# Side-chain swaps in a minibinder against a DUF5675 protein

The starting design was a helical minibinder of 70 residues, set against a DUF5675 domain-containing protein from Gammaproteobacteria.

Target sequence: MLTLYRKYFPDRTESELTMPDGTKICFLERPDLNNIPFKSCIPEGVYIVDRDYTGQHQFYRLRDVEGRTDIEIHLANYVHQLAGCLAPCMKIVDGVGINSEAAMDILLEWFGDSSWILEITHELD

Starting binder sequence: QSLSEEAKEFLENIDGKSPEEWAEMLRKIYKKEGMDPGRIENIIRMAKGYPELFKEYLKEVLEDYLKYFQ

Predicted starting complex, target first:
Amino acid sequence: MLTLYRKYFPDRTESELTMPDGTKICFLERPDLNNIPFKSCIPEGVYIVDRDYTGQHQFYRLRDVEGRTDIEIHLANYVHQLAGCLAPCMKIVDGVGINSEAAMDILLEWFGDSSWILEITHELD
Amino acid sequence: QSLSEEAKEFLENIDGKSPEEWAEMLRKIYKKEGMDPGRIENIIRMAKGYPELFKEYLKEVLEDYLKYFQ
């Protein structure tokens, strides 16, 4: 199980995931707006993540997200490109994700076609 | 007419548009941004059930597009 630690901002959420070897990647998400479709990040919790074969750029999909459908981990660098999905990136600068493709490649190398478990929580102050 | 000019005009007149027009505008933006076609249609399918929320979402998309991609 890997744990994604969120930091909440009014206009976005920036999260960090540490891979088993200590490699860190960021995730760009929507702000927390009470799970409102399209506009909000998804609730904190524990999710099963499956390989997603439905797109031209094969990605990961979160299983059974309450009140949401089609929550994916997919390529994106800007919040407006997200309808509640999570975008891996190598770095976030002023709310913009940098190099989503390289970060996705790291996830693909670690997990490939295997399902995995993702805990989403927030940093303690 | 550039997509940026089209987006600006669309945003100014968004309340007078139909859900189908909102969907088509969103397709144009996301296609320009390189989003997967299947994902674009998934978003539109969800949004058709929530017209006022879809309109507010599209306004945000257009405003951010104009901020970053003009």
């Amino acid at each position: 199980m890997l744990t994604l630690y969120r930091k909440y901002f009014p206009d976005r959420t920036e999260s960090e995931l540490t891979m088993p070897d200590g490699t860190k990647i960021c995730f760009l998400e929507r702000p927390d707006l009470n799970n409102i479709p399209f506009k909000s990040c998804i609730p904190e919790g524990v999710y099963i993540v499956d390989r997603d074969y439905t797109g031209q750029h094969q990605f990961y999909r979160l299983r059974d997200v309450e009140g949401r459908t089609d929550i994916e981990i997919h390529l994106a660098n800007y919040v407006h490109q997200l309808a509640g999905c999570l975008a891996p990136c190598m770095k976030i600068v002023d709310g913009v994700g940098i190099n989503s493709e390289a970060a996705m490649d790291i996830l693909l190398e670690w997990f490939g076609d295997s399902s995995w478990i993702l805990e989403i929580t927030h940093e303690l102050d | 007419q550039s997509l940026s000019e089209e987006a600006k005009e669309f945003l100014e007149n968004i309340d007078g548009k139909s859900p189908e027009e909102w969907a088509e505008m969103l397709r144009k933006i996301y296609k320009k941004e390189g989003m997967d076609p299947g994902r674009i249609e998934n978003i539109i399918r969800m949004a058709k059930g929530y017209p006022e929320l879809f309109k507010e979402y599209l306004k945000e998309v257009l405003e951010d597009y104009l901020k970053y991609f003009q």

The binder lay across a surface made mostly of loops. Its second helix met the target's His80 and Gln81, while its third ran past the target's Thr69, Asp70, Glu72 and His74. Its fourth helix stretched from the target's Ile36, Pro37 and Phe38 to the target's Tyr78 and Val96.

All structures and changes in binding described here were computed from predicted interfaces, not measured. Each design made one swap in the reference, the best binder up to that point, and was compared with it.

## Design 1: Glu60Gln

Glu60, in the binder's fourth helix, formed salt bridges with the target's Arg30 and Lys39. With glutamine in its place, the modelled interface deteriorated, and the binder could not be placed reliably. Glutamine has nearly the shape of glutamate but no charge, which suggested that the charge mattered.

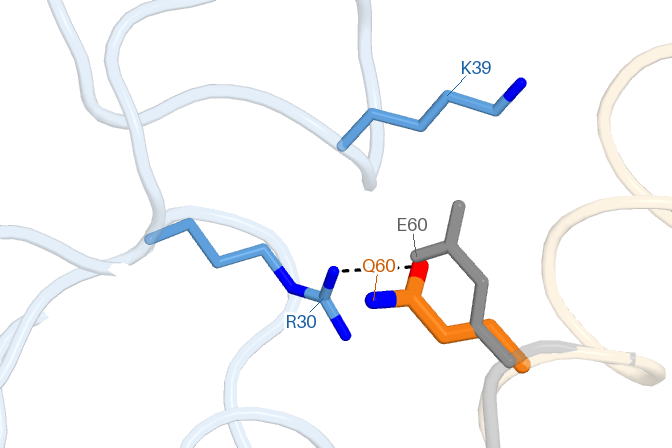
Glu60Gln beside the target's Arg30 and Lys39, with the old side chain gray, the new one orange and target residues blue. In every panel, a dashed line is a polar contact in that particular model; some don't hold up in repeat predictions, and the text doesn't count them.

## Design 2: Asp36Gly

Asp36, in the loop before the binder's third helix, rested against the target's Gly55 and hydrogen-bonded to the backbone of its Gln56. The swap to glycine was expected to reduce affinity, and the binding position became uncertain. Glycine has no side chain to offer such a bond and may also have loosened the loop.

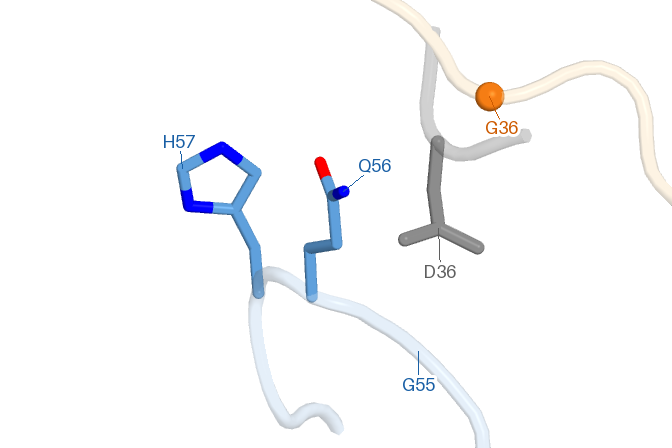
Asp36Gly, overlaid on the reference pose, with the target's Gly55, Gln56 and His57.

## Design 3: Phe69Val

Near the end of the binder, Phe69 lay against the target's Tyr78 and His80. Valine here made the modelled interface deteriorate, leaving no dependable pose. Its short, branched side chain probably could not cover those rings as phenylalanine had.

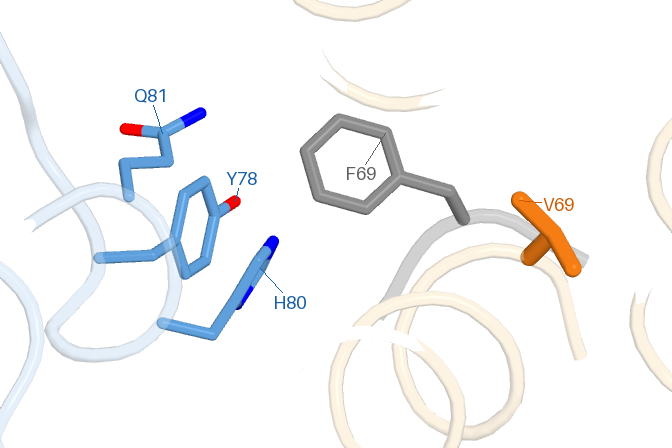
Phe69Val, overlaid on the reference pose, with the target's Tyr78, His80 and Gln81.

## Design 4: Glu60Ala

Alanine replaced the binder's Glu60, the partner of the target's Arg30 and Lys39. A reduction in affinity was expected, and the arrangement of the complex was in doubt. Alanine suits a helix well, so the missing negative charge was the likelier cause, as with glutamine.

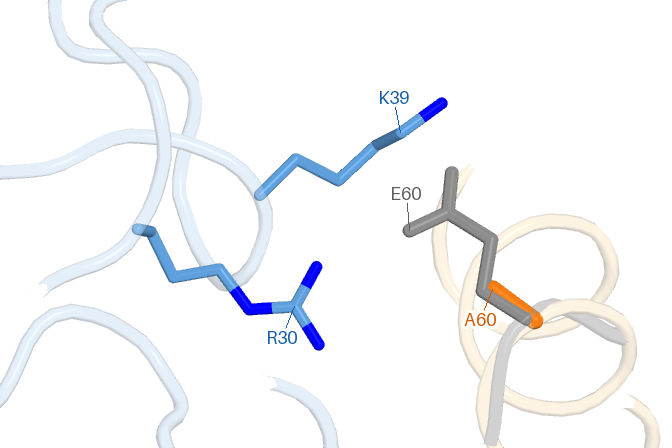
Alanine at binder position 60, overlaid on the reference pose, near the target's Arg30 and Lys39.

## Design 5: Tyr68Leu

Tyr68, at the end of the binder's fourth helix, leaned on the target's Tyr78 and Val96. When it became leucine, the modelled interface deteriorated and no convincing placement emerged. Leucine is hydrophobic, but it may have lacked the reach and flat face that this patch needed.

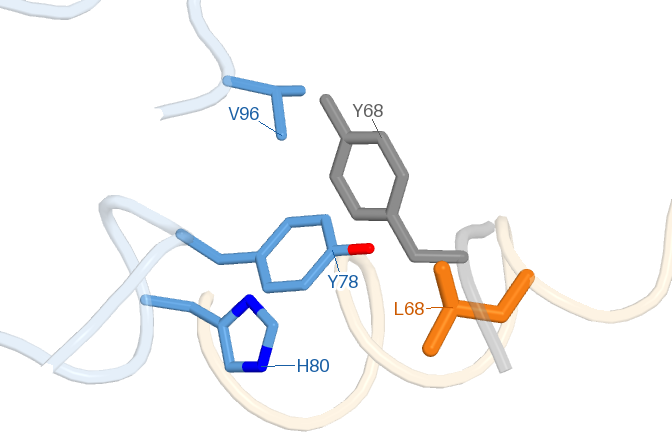
Tyr68Leu, overlaid on the reference pose, with the target's Tyr78, His80 and Val96.

## Design 6: Tyr68Arg

The same binder tyrosine, in contact with the target's Tyr78 and Val96, was exchanged for arginine. This was expected to reduce affinity, and the pose was again unreliable. Arginine has ample length, but is flexible and charged. Together with leucine, it pointed to a preference for an aromatic ring.

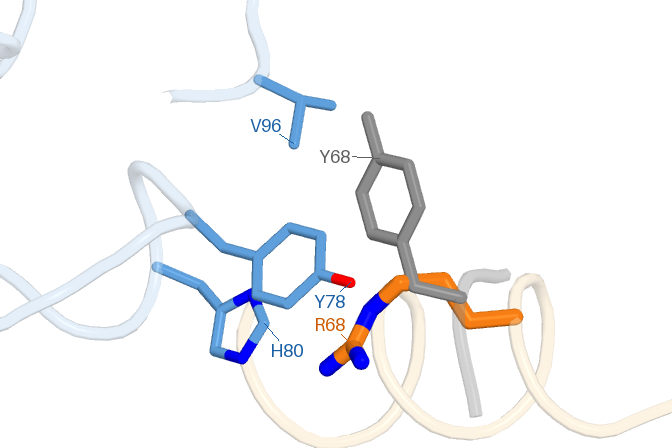
Tyr68Arg near the target's Tyr78, His80 and Val96.

## Design 7: Asp64Met

Asp64, in the binder's fourth helix, sat against the target's His80. Methionine caused the modelled interface to deteriorate, and the binder's position was unresolved. One possible reason was that the longer side chain crowded the histidine.

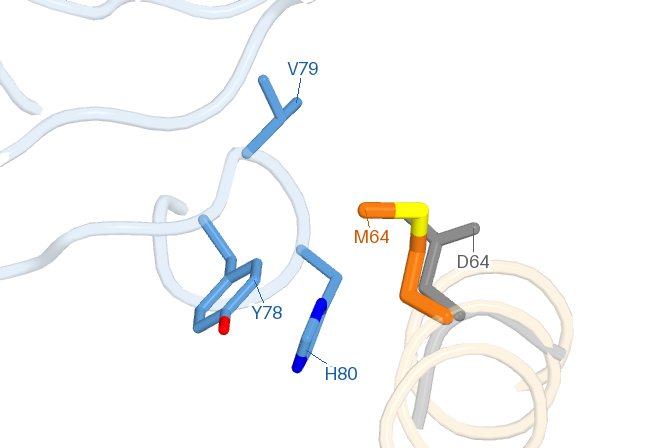
Asp64Met, overlaid on the reference pose, with the target's Tyr78, Val79 and His80.

## Design 8: Glu33Tyr

Glu33, in the binder's second helix, nestled against the target's His80 and Gln81 and hydrogen-bonded to both. Tyrosine was expected to reduce affinity and gave no trustworthy pose. Its hydroxyl, held on a bulky ring, probably could not reproduce the bonds of a flexible carboxylate.

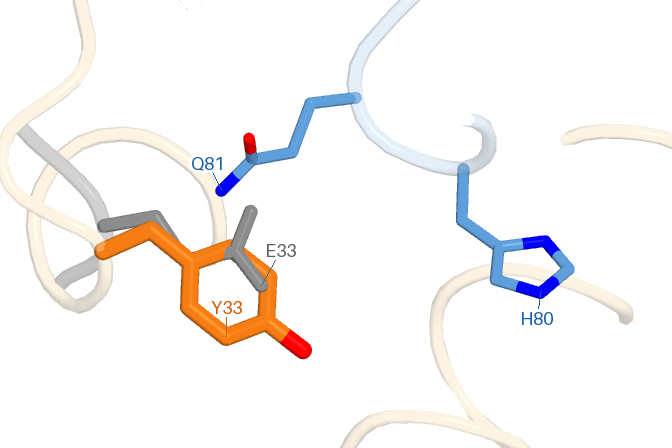
Glu33Tyr beside the target's His80 and Gln81.

## Design 9: Met35Lys

Met35, in the loop after the binder's second helix, touched the target's Gln81. On swapping it for lysine, the modelled interface deteriorated, with the docking left uncertain. The side chains are similar in length, so a positive charge may have been unwelcome where a nonpolar group had fitted.

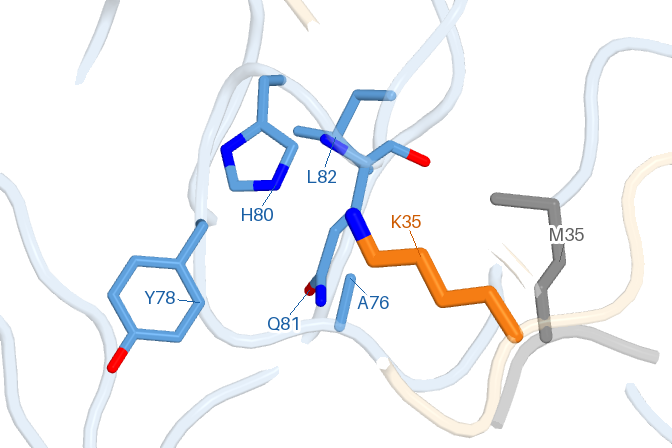
Met35Lys, overlaid on the reference pose, with the target's Ala76, Tyr78, His80, Gln81 and Leu82.

## Design 10: Glu33Gly

Glycine took the place of the binder's Glu33, which had bonded to the target's His80 and Gln81. The swap was expected to reduce affinity, and no clear binding mode was found. Removing the side chain ruled out its hydrogen bonds and may have destabilized the helix too.

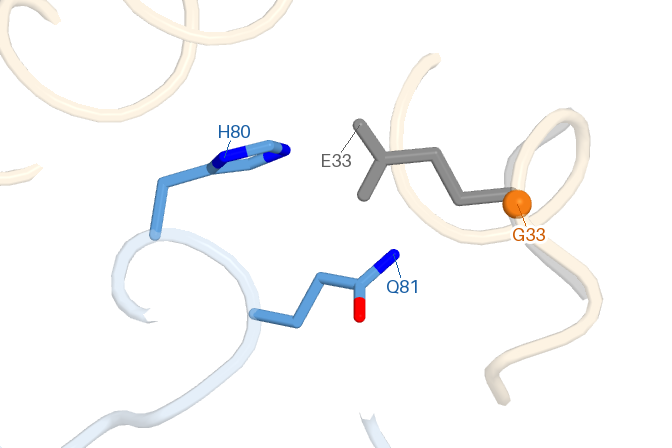
Glu33Gly, overlaid on the reference pose, with the target's His80 and Gln81.

## Design 11: Glu33Thr

Threonine offered a small polar alternative to the binder's Glu33 opposite the target's His80 and Gln81. The modelled interface deteriorated, and the pose remained doubtful. Threonine can form hydrogen bonds, but was probably too short to reach these partners.

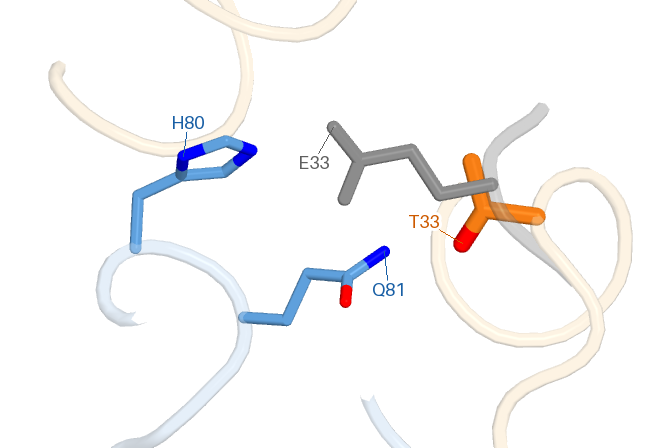
Glu33Thr facing the target's His80 and Gln81.

## Design 12: Phe69Met

The binder's Phe69, resting on the target's Tyr78 and His80, became methionine. Affinity was expected to fall, and the binder had no well-defined position. Since neither valine nor the longer methionine matched phenylalanine, the ring itself seemed important. The starting design was still the reference.

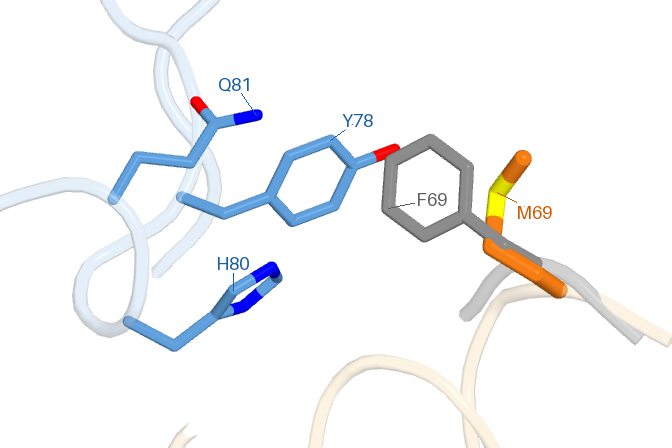
Phe69Met, overlaid on the reference pose, with the target's Tyr78, His80 and Gln81.

## Design 13: Met46Glu

Met46, in the binder's third helix, lay against the target's Phe38 and Thr69. With glutamate there, the modelled interface improved greatly, and this design became the reference.

Glu46 kept the contact with Phe38 and formed a hydrogen bond to Thr69. Glutamate probably suited both neighbours, with its carbon stem available to the ring and its carboxylate to the polar threonine.

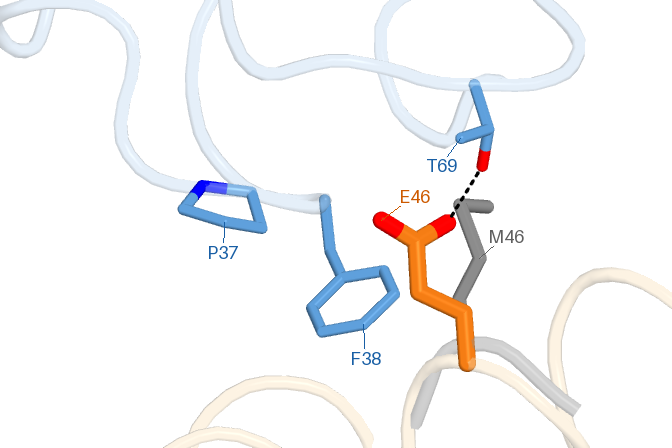
Met46Glu among the target's Pro37, Phe38 and Thr69.

## Design 14: Leu53Met

In the new reference, Leu53 of the binder's fourth helix contacted the target's Ile36, Pro37, Phe38 and Lys39. Its replacement by methionine was expected to reduce affinity, so leucine stayed.

Met53 still met the hydrophobic residues but no longer reached Lys39. Branched leucine may have filled this site more snugly than flexible methionine.

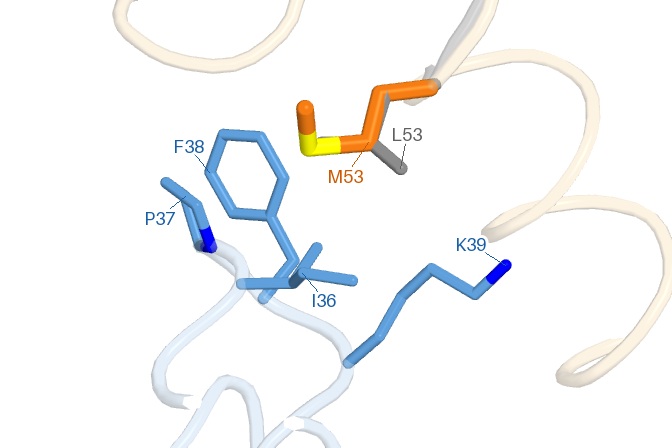
Leu53Met with the target's Ile36, Pro37, Phe38 and Lys39.

## Design 15: Asp64Gly

The binder's Asp64, still against the target's His80, was swapped for glycine. This was expected to enhance affinity substantially, and Gly64 joined Glu46 in the reference.

Gly64 only grazed His80, and the binder's Val61 lost contact with that histidine. Meanwhile, the binder's Phe69 regained contact with it, and the binder's Tyr30 and Asp36 reached the target's Gln81 and Gln58, respectively. Removing the side chain may have let the surfaces settle together, consistent with the poorer result for bulky methionine.

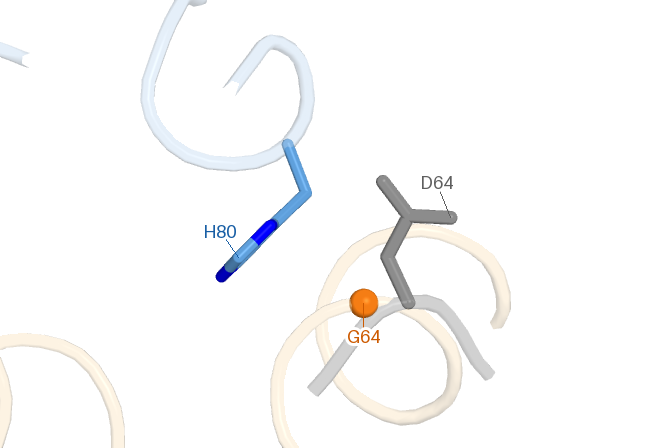
Asp64Gly next to the target's His80.

## Design 16: Tyr57Phe

Tyr57, in the binder's fourth helix, contacted the target's Phe38 and Ala83 and hydrogen-bonded to the backbone of its Leu82. With phenylalanine, the modelled interface improved, and the swap was carried forward.

Phe57 gave up the hydrogen bond but fitted against the target's Arg30, Phe38, Leu82 and Ala83. The binder's Ile43 also came into contact with Phe38, while its Ala47 lost touch. Shedding the hydroxyl probably let the ring sit better in a largely nonpolar site.

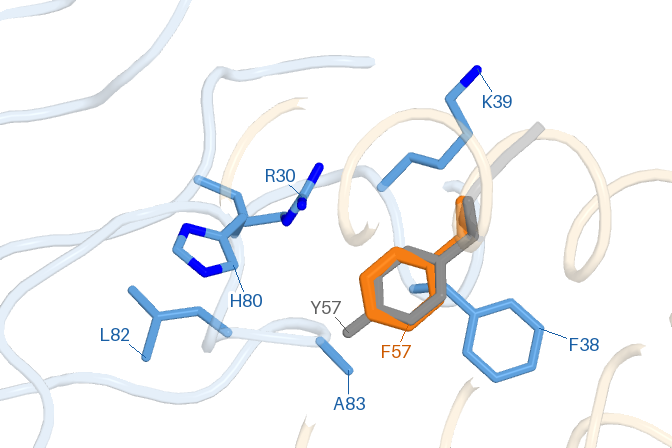
Tyr57Phe surrounded by the target's Arg30, Phe38, Lys39, His80, Leu82 and Ala83.

## Design 17: Glu33Thr

Threonine was tried at binder position 33 in the updated reference, where glutamate still hydrogen-bonded to the target's His80 and Gln81. The swap was expected to reduce affinity and was not kept.

Thr33 made neither bond and merely brushed Gln81, supporting the idea that it was too short. The binder's Met35 and Phe57 lost contact with the target's Gln81 and Leu82, respectively. A new salt bridge from the binder's Arg39 to the target's Asp70 apparently did not compensate.

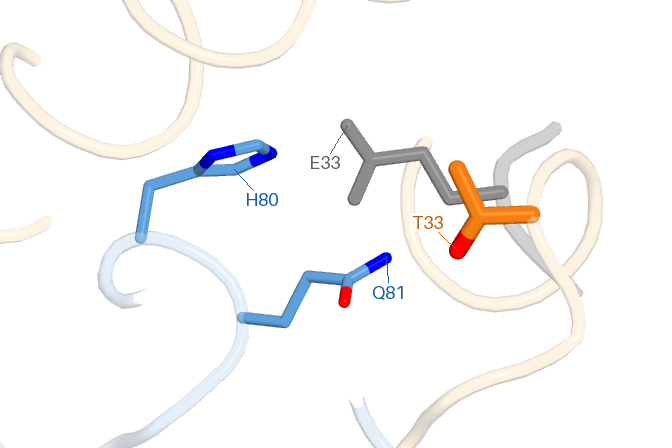
Glu33Thr in the updated reference, opposite the target's His80 and Gln81.

## Design 18: Arg39Leu

Arg39, in the binder's third helix, formed a salt bridge with the target's Glu72 and lay against its His74. With leucine, the modelled interface was essentially unchanged in quality, and the reference kept arginine.

Leu39 retained the His74 contact without the salt bridge. The binder's Asp36 and Glu60 gained close contacts with the target's His57 and Lys39, respectively, while its Glu46 lost the hydrogen bond to the target's Thr69. These changes may have balanced, or the salt bridge may have contributed little.

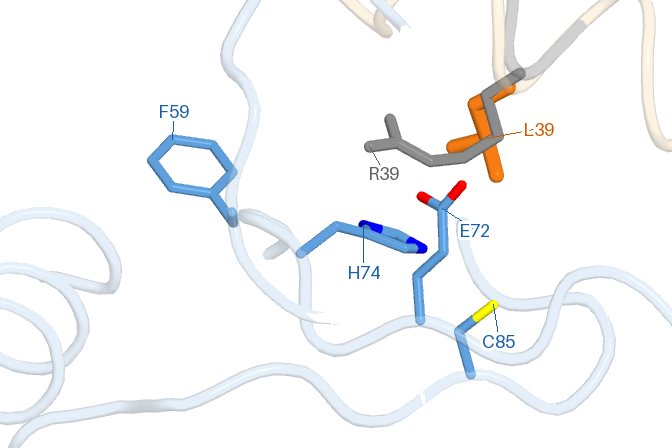
Arg39Leu with the target's Phe59, Glu72, His74 and Cys85.

## The final design

The best binder was design 16, carrying Met46Glu, Asp64Gly and Tyr57Phe. Its interface was predicted with confidence and was expected to give much higher affinity than the start.

Final binder sequence: QSLSEEAKEFLENIDGKSPEEWAEMLRKIYKKEGMDPGRIENIIREAKGYPELFKEFLKEVLEGYLKYFQ

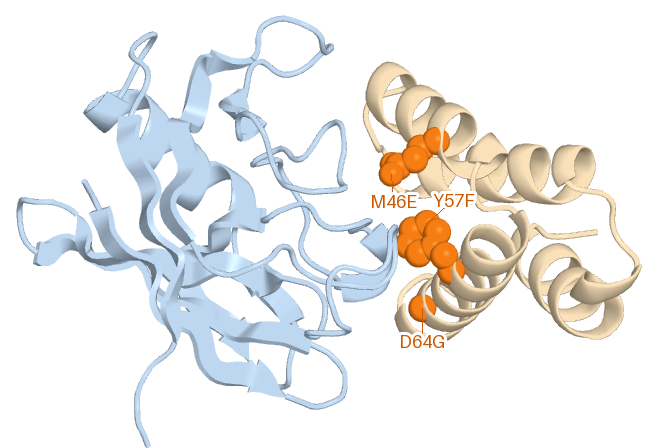
The final complex, with the target pale blue, the binder pale orange and side chains that differ from the start shown as orange spheres.

## What this target wants from a binder

Around the target's Phe38, the predictions favored close nonpolar packing from the binder's Leu53 and Phe57, together with Glu46, which also bonded to the target's Thr69. At the target's Tyr78, they favored aromatic rings at binder positions 68 and 69. Beside the target's His80, glycine did best at binder position 64.

They also favored acidic binder residues at the polar anchors: Glu60 for the target's Arg30 and Lys39, Glu33 for its His80 and Gln81, and Asp36 for its Gln56 backbone. Binder position 39 accepted either arginine or leucine against the target's His74.

The predictions argued against removing those acidic anchors, replacing the rings at binder positions 68 and 69, or placing lysine at 35 or methionine at 53 or 64. Most of these swaps were tried only in the starting design and left the pose uncertain, so the reasons behind them remained tentative.